# Reshaping an antibody Fv against ribosomal protein L24

The target is ribosomal protein L24 from Agaricomycotina: MSSPLSKELRSKHTTRSLPIRKDDEVLIVRGKYKGREGKVTQVYRKKWVIHVERVHVEKSNAATVPVGIHPSNVVITNLKLDSDRRAILERKGSKESAKTEKKESGDVEMVE

The starting Fv, numbered sequentially along each chain: VH: EVQLLESGGGLVQPGGSLRLSCAASGFLTSFKSMNWVRQAPGKGLEWVSSIYSDDGSTYYADSVKGRFTISRDNSKNTLYLQMNSLRAEDTAVYYCAGNGFRPSKRVWGQGTTVTVSS VL: DIQMTQSPSSLSASVGDRVTITCRSSQRIEIWLNWYQQKPGKAPKLLIFVTEFLASGVPSRFRGSGSETDFTLTISGLQPEDSATYYCQQSHSLLPTFGGGTKVEIK

This is the structural model for those sequences.
């Protein structure tokens, strides 16, 4: 259950997408709620949706409920990092860096 | 909200040096990147340099590469631009700009004026 | 470097007019384009981010569109306070570059 990274994050981590997690920051780029930014509050793998902070609707009983957003409709703009995730990024970055070095050589090109 | 204030501008002769400072009212690490952008009199905006919070990586426009150095002191919440071998075409207002972690978050200072003239 | 070409360099229009400003990049930049508004003596202010999304407090008369290499800023119903210079800026590269600017004046 993955979402694309922002261009900046792709350049910094040499990775195009990542499994989305709670506490990541996202921008919604498609759908009714496009343009909204927020932190991921819940990830529902079985239903293939996420909840984004302050993105909800009011029910007829005045209660507010979160809106399910499909991960393909968001871009990750900031990553919540822990040791497990850093290890994943390092492994994925090594593979992408090797491909980039073969084409352009040097660490400088990864920022593009 | 973090505010930015530039200082250190002035009149300098060609070939001279000058160091600009940008004081933040909060943590520099609240920005994903810090930037210098300049604007020559009557001209448009030109990006000069960036420094990233996560790894300290630095980037420069070709027009200043090798002459300018961006740096920061996170304990003082201050961004710097060391400008060496100054030329007349470096005459501009220099802005400090912070890019937040959300694409919608962009903070700019008021600018400081650098004049390179004999 | 990715070069950004804005058109026109200046324009003069009446209150209520529709104004269109274009920005073309020398390379594909997907959707990673921002628009800034700058009034004389002031720092630039973010107007639109990621091609089409309005920054906080920006009136809905401003609209951004485009993709890849061709982008447009439209002001529908020009107001006196919209007199300013507008700049596009790509953020596709870690070497972000600006367009040359479009000065909008009220007749």
């Amino acid at each position: 259950m993955s979402s694309p990274l922002s261009k900046e994050l792709r350049s910094k981590h040499t990775t195009r997408s990542l499994p989305i997690r709670k506490d990541d920051e996202v921008l919604i780029v498609r759908g009714k709620y496009k343009g909204r930014e927020g932190k991921v509050t819940q990830v529902y793998r079985k239903k293939w949706v996420i909840h984004v902070e302050r993105v909800h609707v009011e029910k007829s009983n005045a209660a507010t409920v979160p809106v399910g957003i499909h991960p393909s409709n968001v871009v990750i703009t900031n990553l919540k990092l822990d040791s497990d995730r850093r290890a994943i990024l390092e492994r994925k970055g090594s593979k992408e860096s090797a491909k980039t070095e073969k084409k352009e050589s040097g660490d400088v090109e990864m920022v593009e | 909200e973090v505010q930015l204030l530039e200082s250190g501008g002035g009149l300098v002769q060609p070939g001279g040096s000058l160091r600009l400072s940008c004081a933040a009212s909060g943590f520099l690490t609240s920005f994903k990147s810090m930037n210098w952008v300049r604007q020559a009199p009557g001209k448009g905006l030109e990006w000069v340099s960036s420094i990233y919070s996560d790894d300290g990586s630095t980037y420069y426009a070709d027009s200043v590469k090798g002459r300018f150095t961006i740096s920061r002191d996170n304990s003082k919440n201050t961004l710097y631009l060391q400008m060496n071998s100054l030329r007349a075409e470096d005459t501009a207002v220099y802005y400090c700009a912070g890019n937040g972690f959300r694409p919608s978050k962009r903070v700019w200072g008021q600018g400081t004026t650098v004049t390179v003239s004999s | 470097d990715i070069q950004m070409t804005q058109s026109p360099s200046s324009l003069s229009a009446s209150v209520g007019d529709r104004v269109t400003i274009t920005c073309r990049s020398s390379q594909r930049i997907e959707i990673w384009l921002n628009w800034y508004q700058q009034k004389p003596g002031k720092a630039p202010k973010l107007l639109i981010f990621v091609t089409e999304f309005l920054a906080s407090g920006v009136p809905s008369r401003f609209r951004g569109s485009g993709s890849e290499t061709d982008f447009t800023l439209t002001i529908s119903g020009l107001q006196p306070e919209d007199s300013a210079t507008y700049y596009c800026q790509q953020s596709h590269s870690l070497l972000p570059t600006f367009g040359g600017g479009t000065k909008v004046e009220i007749k």

All structures here are computed, and every effect is judged from the modelled interface rather than measured.

## VH T58F

Is the VH T58F mutant predicted to hold the target more tightly? Seemingly yes. In CDR-H2, T58 makes no lasting contact, whereas phenylalanine just grazes target V108 and E109. Its longer reach may help, though so light a touch explains little. This mutant becomes the template, the best design so far and the basis for further replacements.

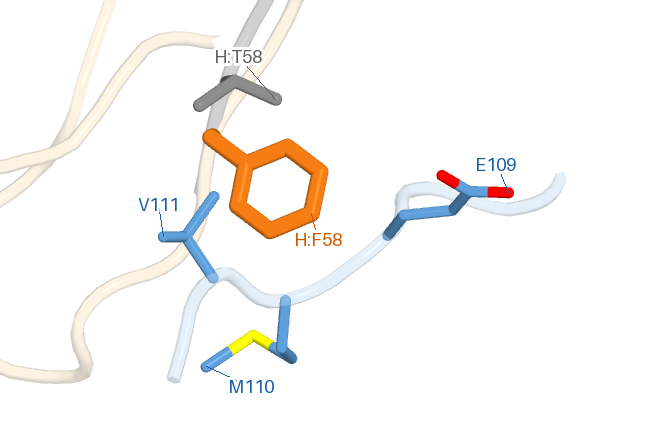
VH T58F near target E109, M110 and V111, with the old side chain gray, the new one orange and target residues blue. Each close-up shows one of several predicted models, with close polar atoms joined by dashes; the text goes by what most predictions agree on, which may be fewer bonds.

## VL F53W

Should VL F53W count as a predicted gain in binding? No, it loses heavily. F53, in CDR-L2, rests against target L27, K34 and G35. With tryptophan, no reliable pose emerges, perhaps because the double ring is too large for that surface.

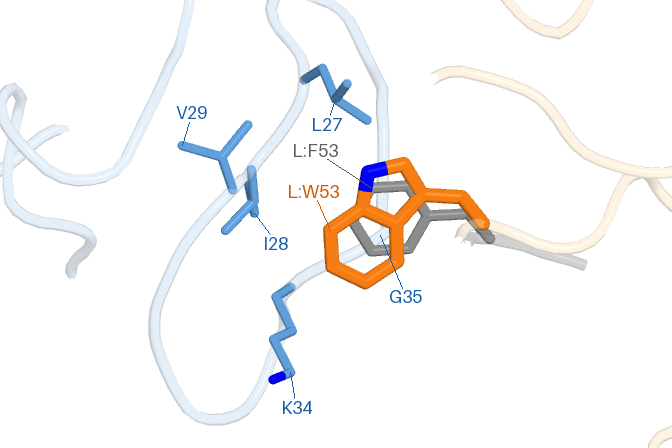
VL F53W with target L27, I28, V29, K34 and G35.

## VH S104M

Does VH S104M help or hurt modelled binding? It hurts badly. S104, in CDR-H3, hydrogen-bonds to target E37 through both backbone and side chain. Methionine adds bulk and has no hydroxyl to offer, which may be why the mutant cannot be placed with confidence.

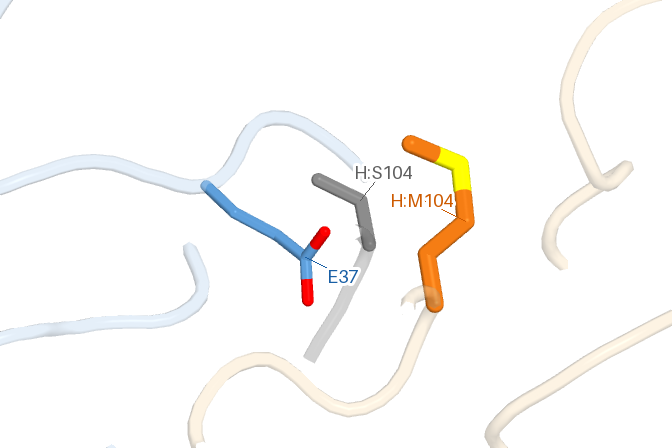
VH S104M with target E37.

## VH I51F

Is the expected binding of VH I51F stronger or weaker? Neither; it is about equal, so the template stands. Neither residue at this CDR-H2 position steadily touches the target. The pose moves, VH D54 comes to rest against target K12, and VH Y52 loses its hydrogen bond to target E8, changes that may offset each other.

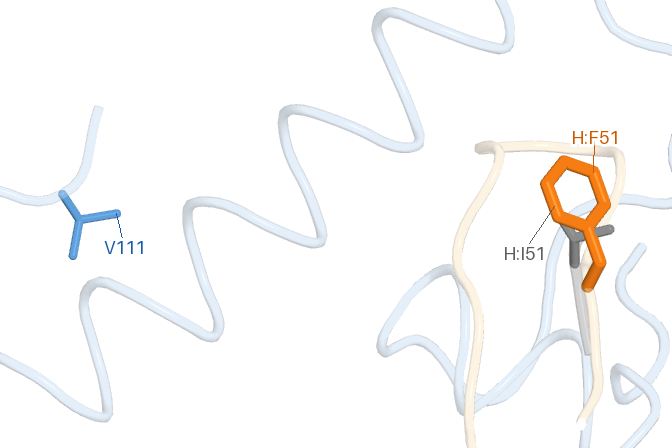
VH I51F with target V111.

## VH I51L+D54Y+P103R

Tighter or looser predicted binding after VH I51L+D54Y+P103R? Far looser, with no dependable pose. In the template, I51 has no steady contact, D54 in CDR-H2 forms a salt bridge with target K12, and P103 in CDR-H3 lies against target T77. The mutant removes an acid and puts a long, charged chain in place of compact proline, but no single replacement can be blamed.

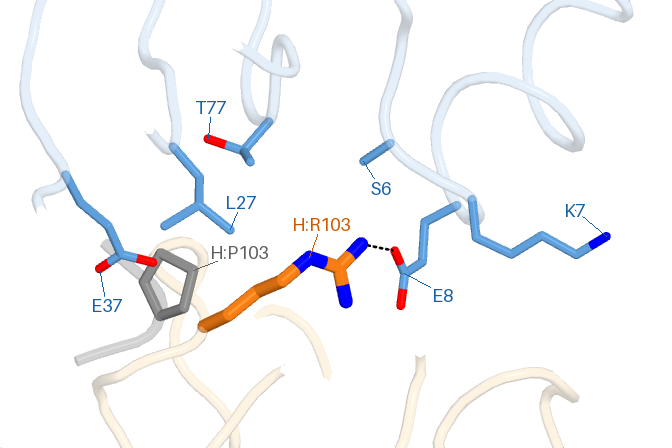
VH P103R with target S6, K7, E8, L27, E37 and T77.

## VH D55Y

Would VH D55Y be a gain or a loss for computed binding? A loss. D55, in CDR-H2, pairs its negative charge with target K12, while tyrosine finds no stable partner. VH D54 gains packing against that lysine, but VH S57 loses its hydrogen bond to it and VH Y52 lets go of target E8. The aspartate probably steadies the surrounding loop.

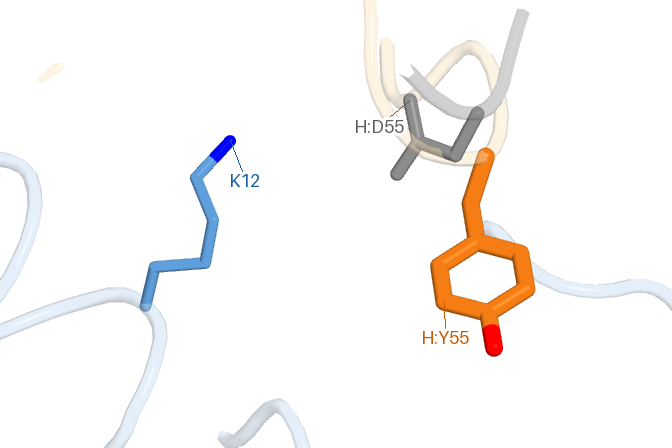
VH D55Y with target K12.

## VL F53Y

Is the VL F53Y mutant expected to grip more tightly? Seemingly not; its grip loosens sharply. Just one added hydroxyl turns the fit against target L27, K34 and G35 into an uncertain pose. Together with the tryptophan result, this suggests a snug site with no room beyond a plain phenyl ring.

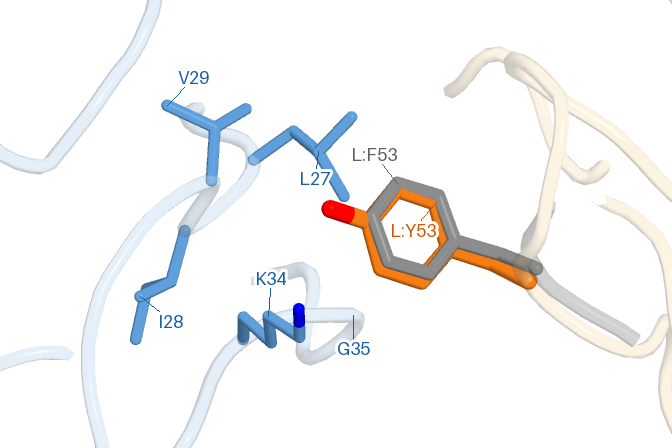
VL F53Y with target L27, I28, V29, K34 and G35.

## VH R102N

Is VH R102N a gain-of-binding mutant in the model? No, it loses a great deal. R102, in CDR-H3, forms salt bridges with target E25 and E53 and leans on target E37. In a shifted pose, asparagine still touches E37 and hydrogen-bonds to E25, but both bridges are gone. This acidic patch appears to need a long, positive side chain.

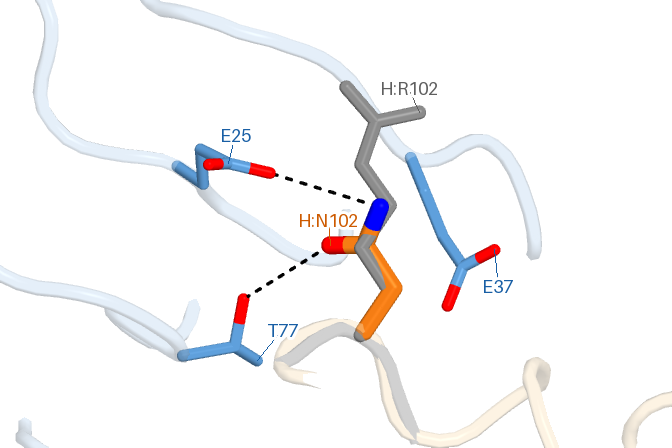
VH R102N with target E25, E37 and T77, the old binder laid onto the new pose.

## VH D54E+N99D+P103L

Does VH D54E+N99D+P103L help or hurt predicted binding? It helps, and all three replacements enter the template. Position 54 trades its salt bridge with target K12 for packing against target L81. In CDR-H3, position 99 has no steady contact before or after, while L103 keeps the contact with target T77 and adds a backbone hydrogen bond to target E37. Leucine has the backbone NH that proline lacks, a plausible advantage, although the credit cannot be divided.

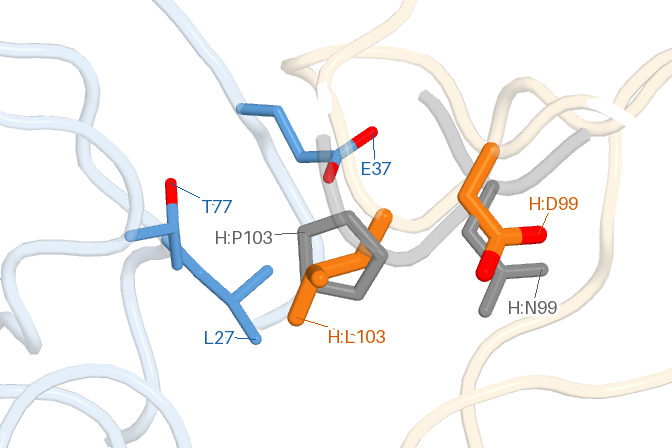
VH P103L and N99D with target L27, E37 and T77.

## VH Y52N+R102K + VL E30H

Stronger or weaker: which describes the modelled binding of VH Y52N+R102K + VL E30H? Much weaker, and no trustworthy pose remains. In the template, Y52 in CDR-H2 contacts target E8 and K12, R102 bridges target E25 and E53, and E30 in CDR-L1 pairs with target R10. Lysine keeps the charge at 102, but with three contact sites altered together, we cannot tell whether it would suffice.

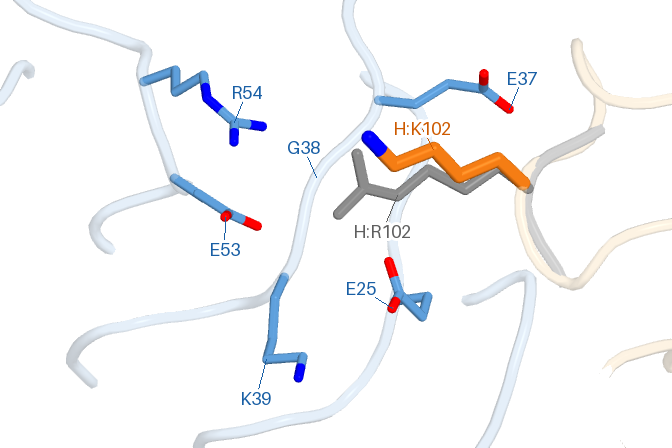
VH R102K with target E25, E37, G38, K39, E53 and R54, the mutant laid onto the template's pose.

## VL L94F

Is binding computed to be tighter or looser after VL L94F? Much looser. Like leucine, phenylalanine at this CDR-L3 position touches S11 and K12 on a target helix. However, the pose shifts, and K12 loses both its packing with VH Y52 and its hydrogen bond with VH S57. The larger ring probably crowds a site that the two chains share.

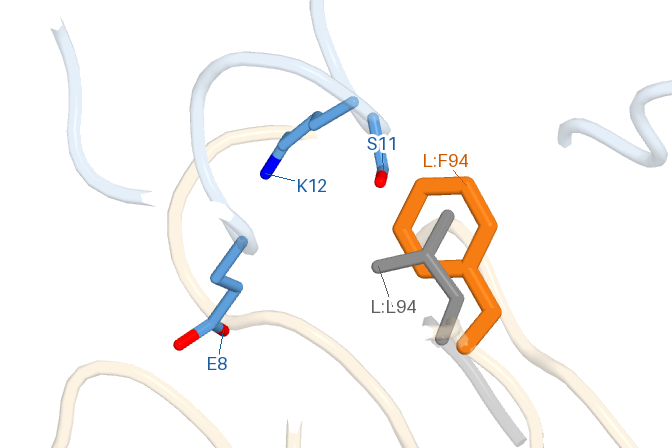
VL L94F with target E8, S11 and K12, the old binder laid onto the new pose.

## VH Y52W

Would VH Y52W be a predicted gain or loss? Neither one, so the template keeps tyrosine. Tryptophan still lies against target E8 and K12 but gives up the hydrogen bond to E8. As the pose adjusts, VH K32 stops packing against E8 and VH D99 comes near its like charge. The broad ring may make up for these costs.

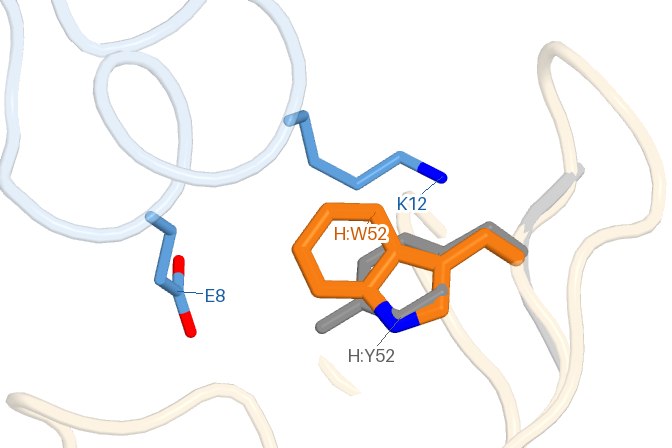
VH Y52W with target E8 and K12, the old binder laid onto the new pose.

## VH Y52L

Does the VH Y52L mutant hold on more tightly in the model? Seemingly not; its grip loosens greatly. Leucine touches target K12 but no longer reaches target E8. In the altered pose, K12 gains a salt bridge with VH E54 but loses VH S57 and VL L94. Since tryptophan is tolerated, an aromatic face spanning both target residues seems to matter more than the hydroxyl.

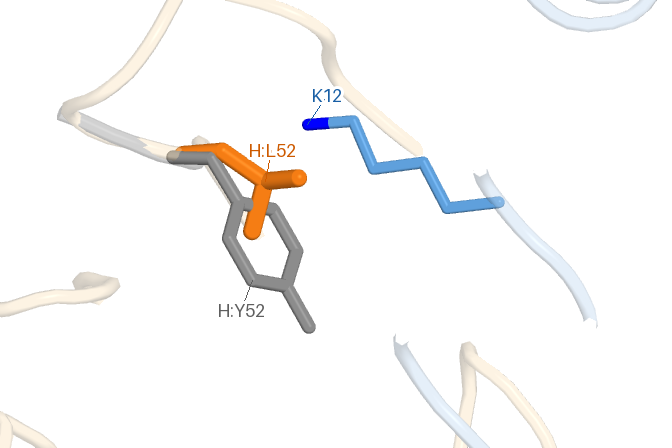
VH Y52L with target K12, the old binder laid onto the new pose.

## VH E54M

Should we expect VH E54M to gain binding? No, it is predicted to lose some. Glutamate rests on target L81, whereas methionine lies along target L9, K12 and H13. VL L94 picks up target E8, while VH Y52 loses its hydrogen bond to it. That bond is also missing in the neutral mutants, so the contacts do not clearly explain the decline; losing an acid near K12 may contribute.

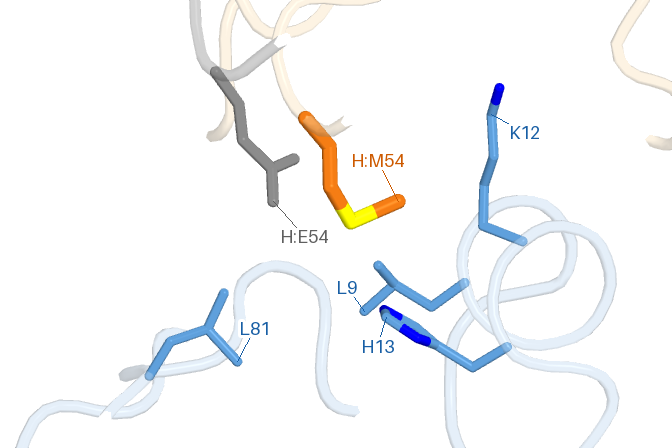
VH E54M with target L9, K12, H13 and L81.

## VL H92Y

Does VL H92Y help or hurt computed binding? It helps, and joins the template. Both residues at this CDR-L3 position sit against target K7, so no new contact accounts for the gain. The larger ring may simply cover the lysine's hydrocarbon stem better.

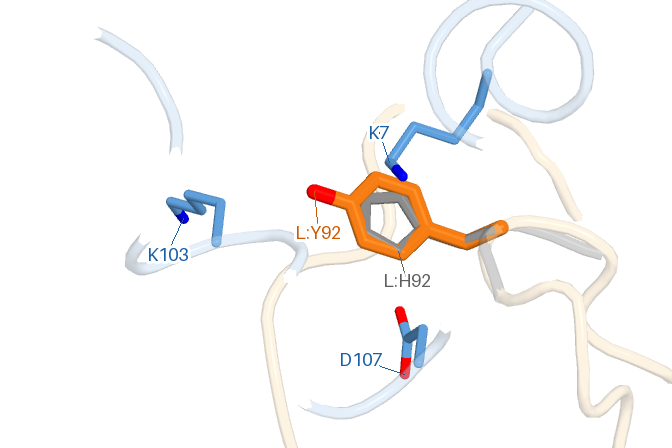
VL H92Y with target K7, K103 and D107, the old binder laid onto the new pose.

## What the target asks of a binder

The best design carries VH D54E+T58F+N99D+P103L and VL H92Y. It is predicted to bind far better than the starting Fv, with a confidently modelled interface in which VH F58 now rests against target V111.

Its sequence: VH: EVQLLESGGGLVQPGGSLRLSCAASGFLTSFKSMNWVRQAPGKGLEWVSSIYSEDGSFYYADSVKGRFTISRDNSKNTLYLQMNSLRAEDTAVYYCAGDGFRLSKRVWGQGTTVTVSS VL: DIQMTQSPSSLSASVGDRVTITCRSSQRIEIWLNWYQQKPGKAPKLLIFVTEFLASGVPSRFRGSGSETDFTLTISGLQPEDSATYYCQQSYSLLPTFGGGTKVEIK

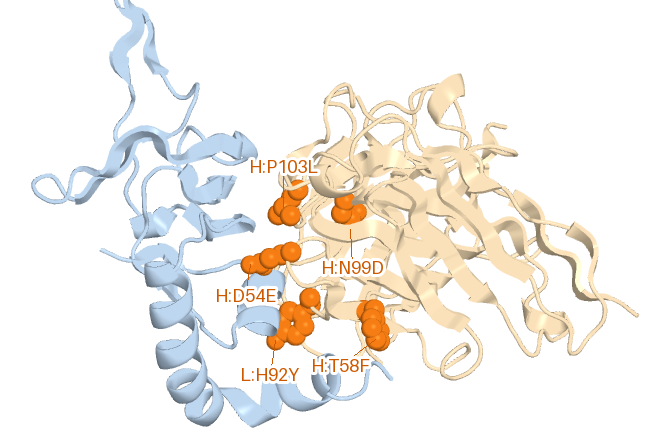
The whole final complex, with the target pale blue, the binder pale orange and side chains that differ from the start as orange spheres.

Along the target helix bearing K7, E8 and K12, the predictions favor an aromatic ring at VH 52, aspartate at VH 55, leucine at VL 94 and tyrosine at VL 92. VH K32 and VL E30 supply opposite charges for target E8 and R10, though neither is tested alone.

At the target's acidic E25, E37 and E53, they favor arginine at VH 102 and a small hydrogen-bonding serine at VH 104. Against target L27, K34 and G35, they favor phenylalanine at VL 53. Phenylalanine at VH 58 is also preferred, as are VH E54, D99 and L103 taken together.

The predictions argue against extra bulk at VL 53, VL 94 and VH 104, against leucine in place of the ring at VH 52, and against removing the charges at VH 54, 55 and 102.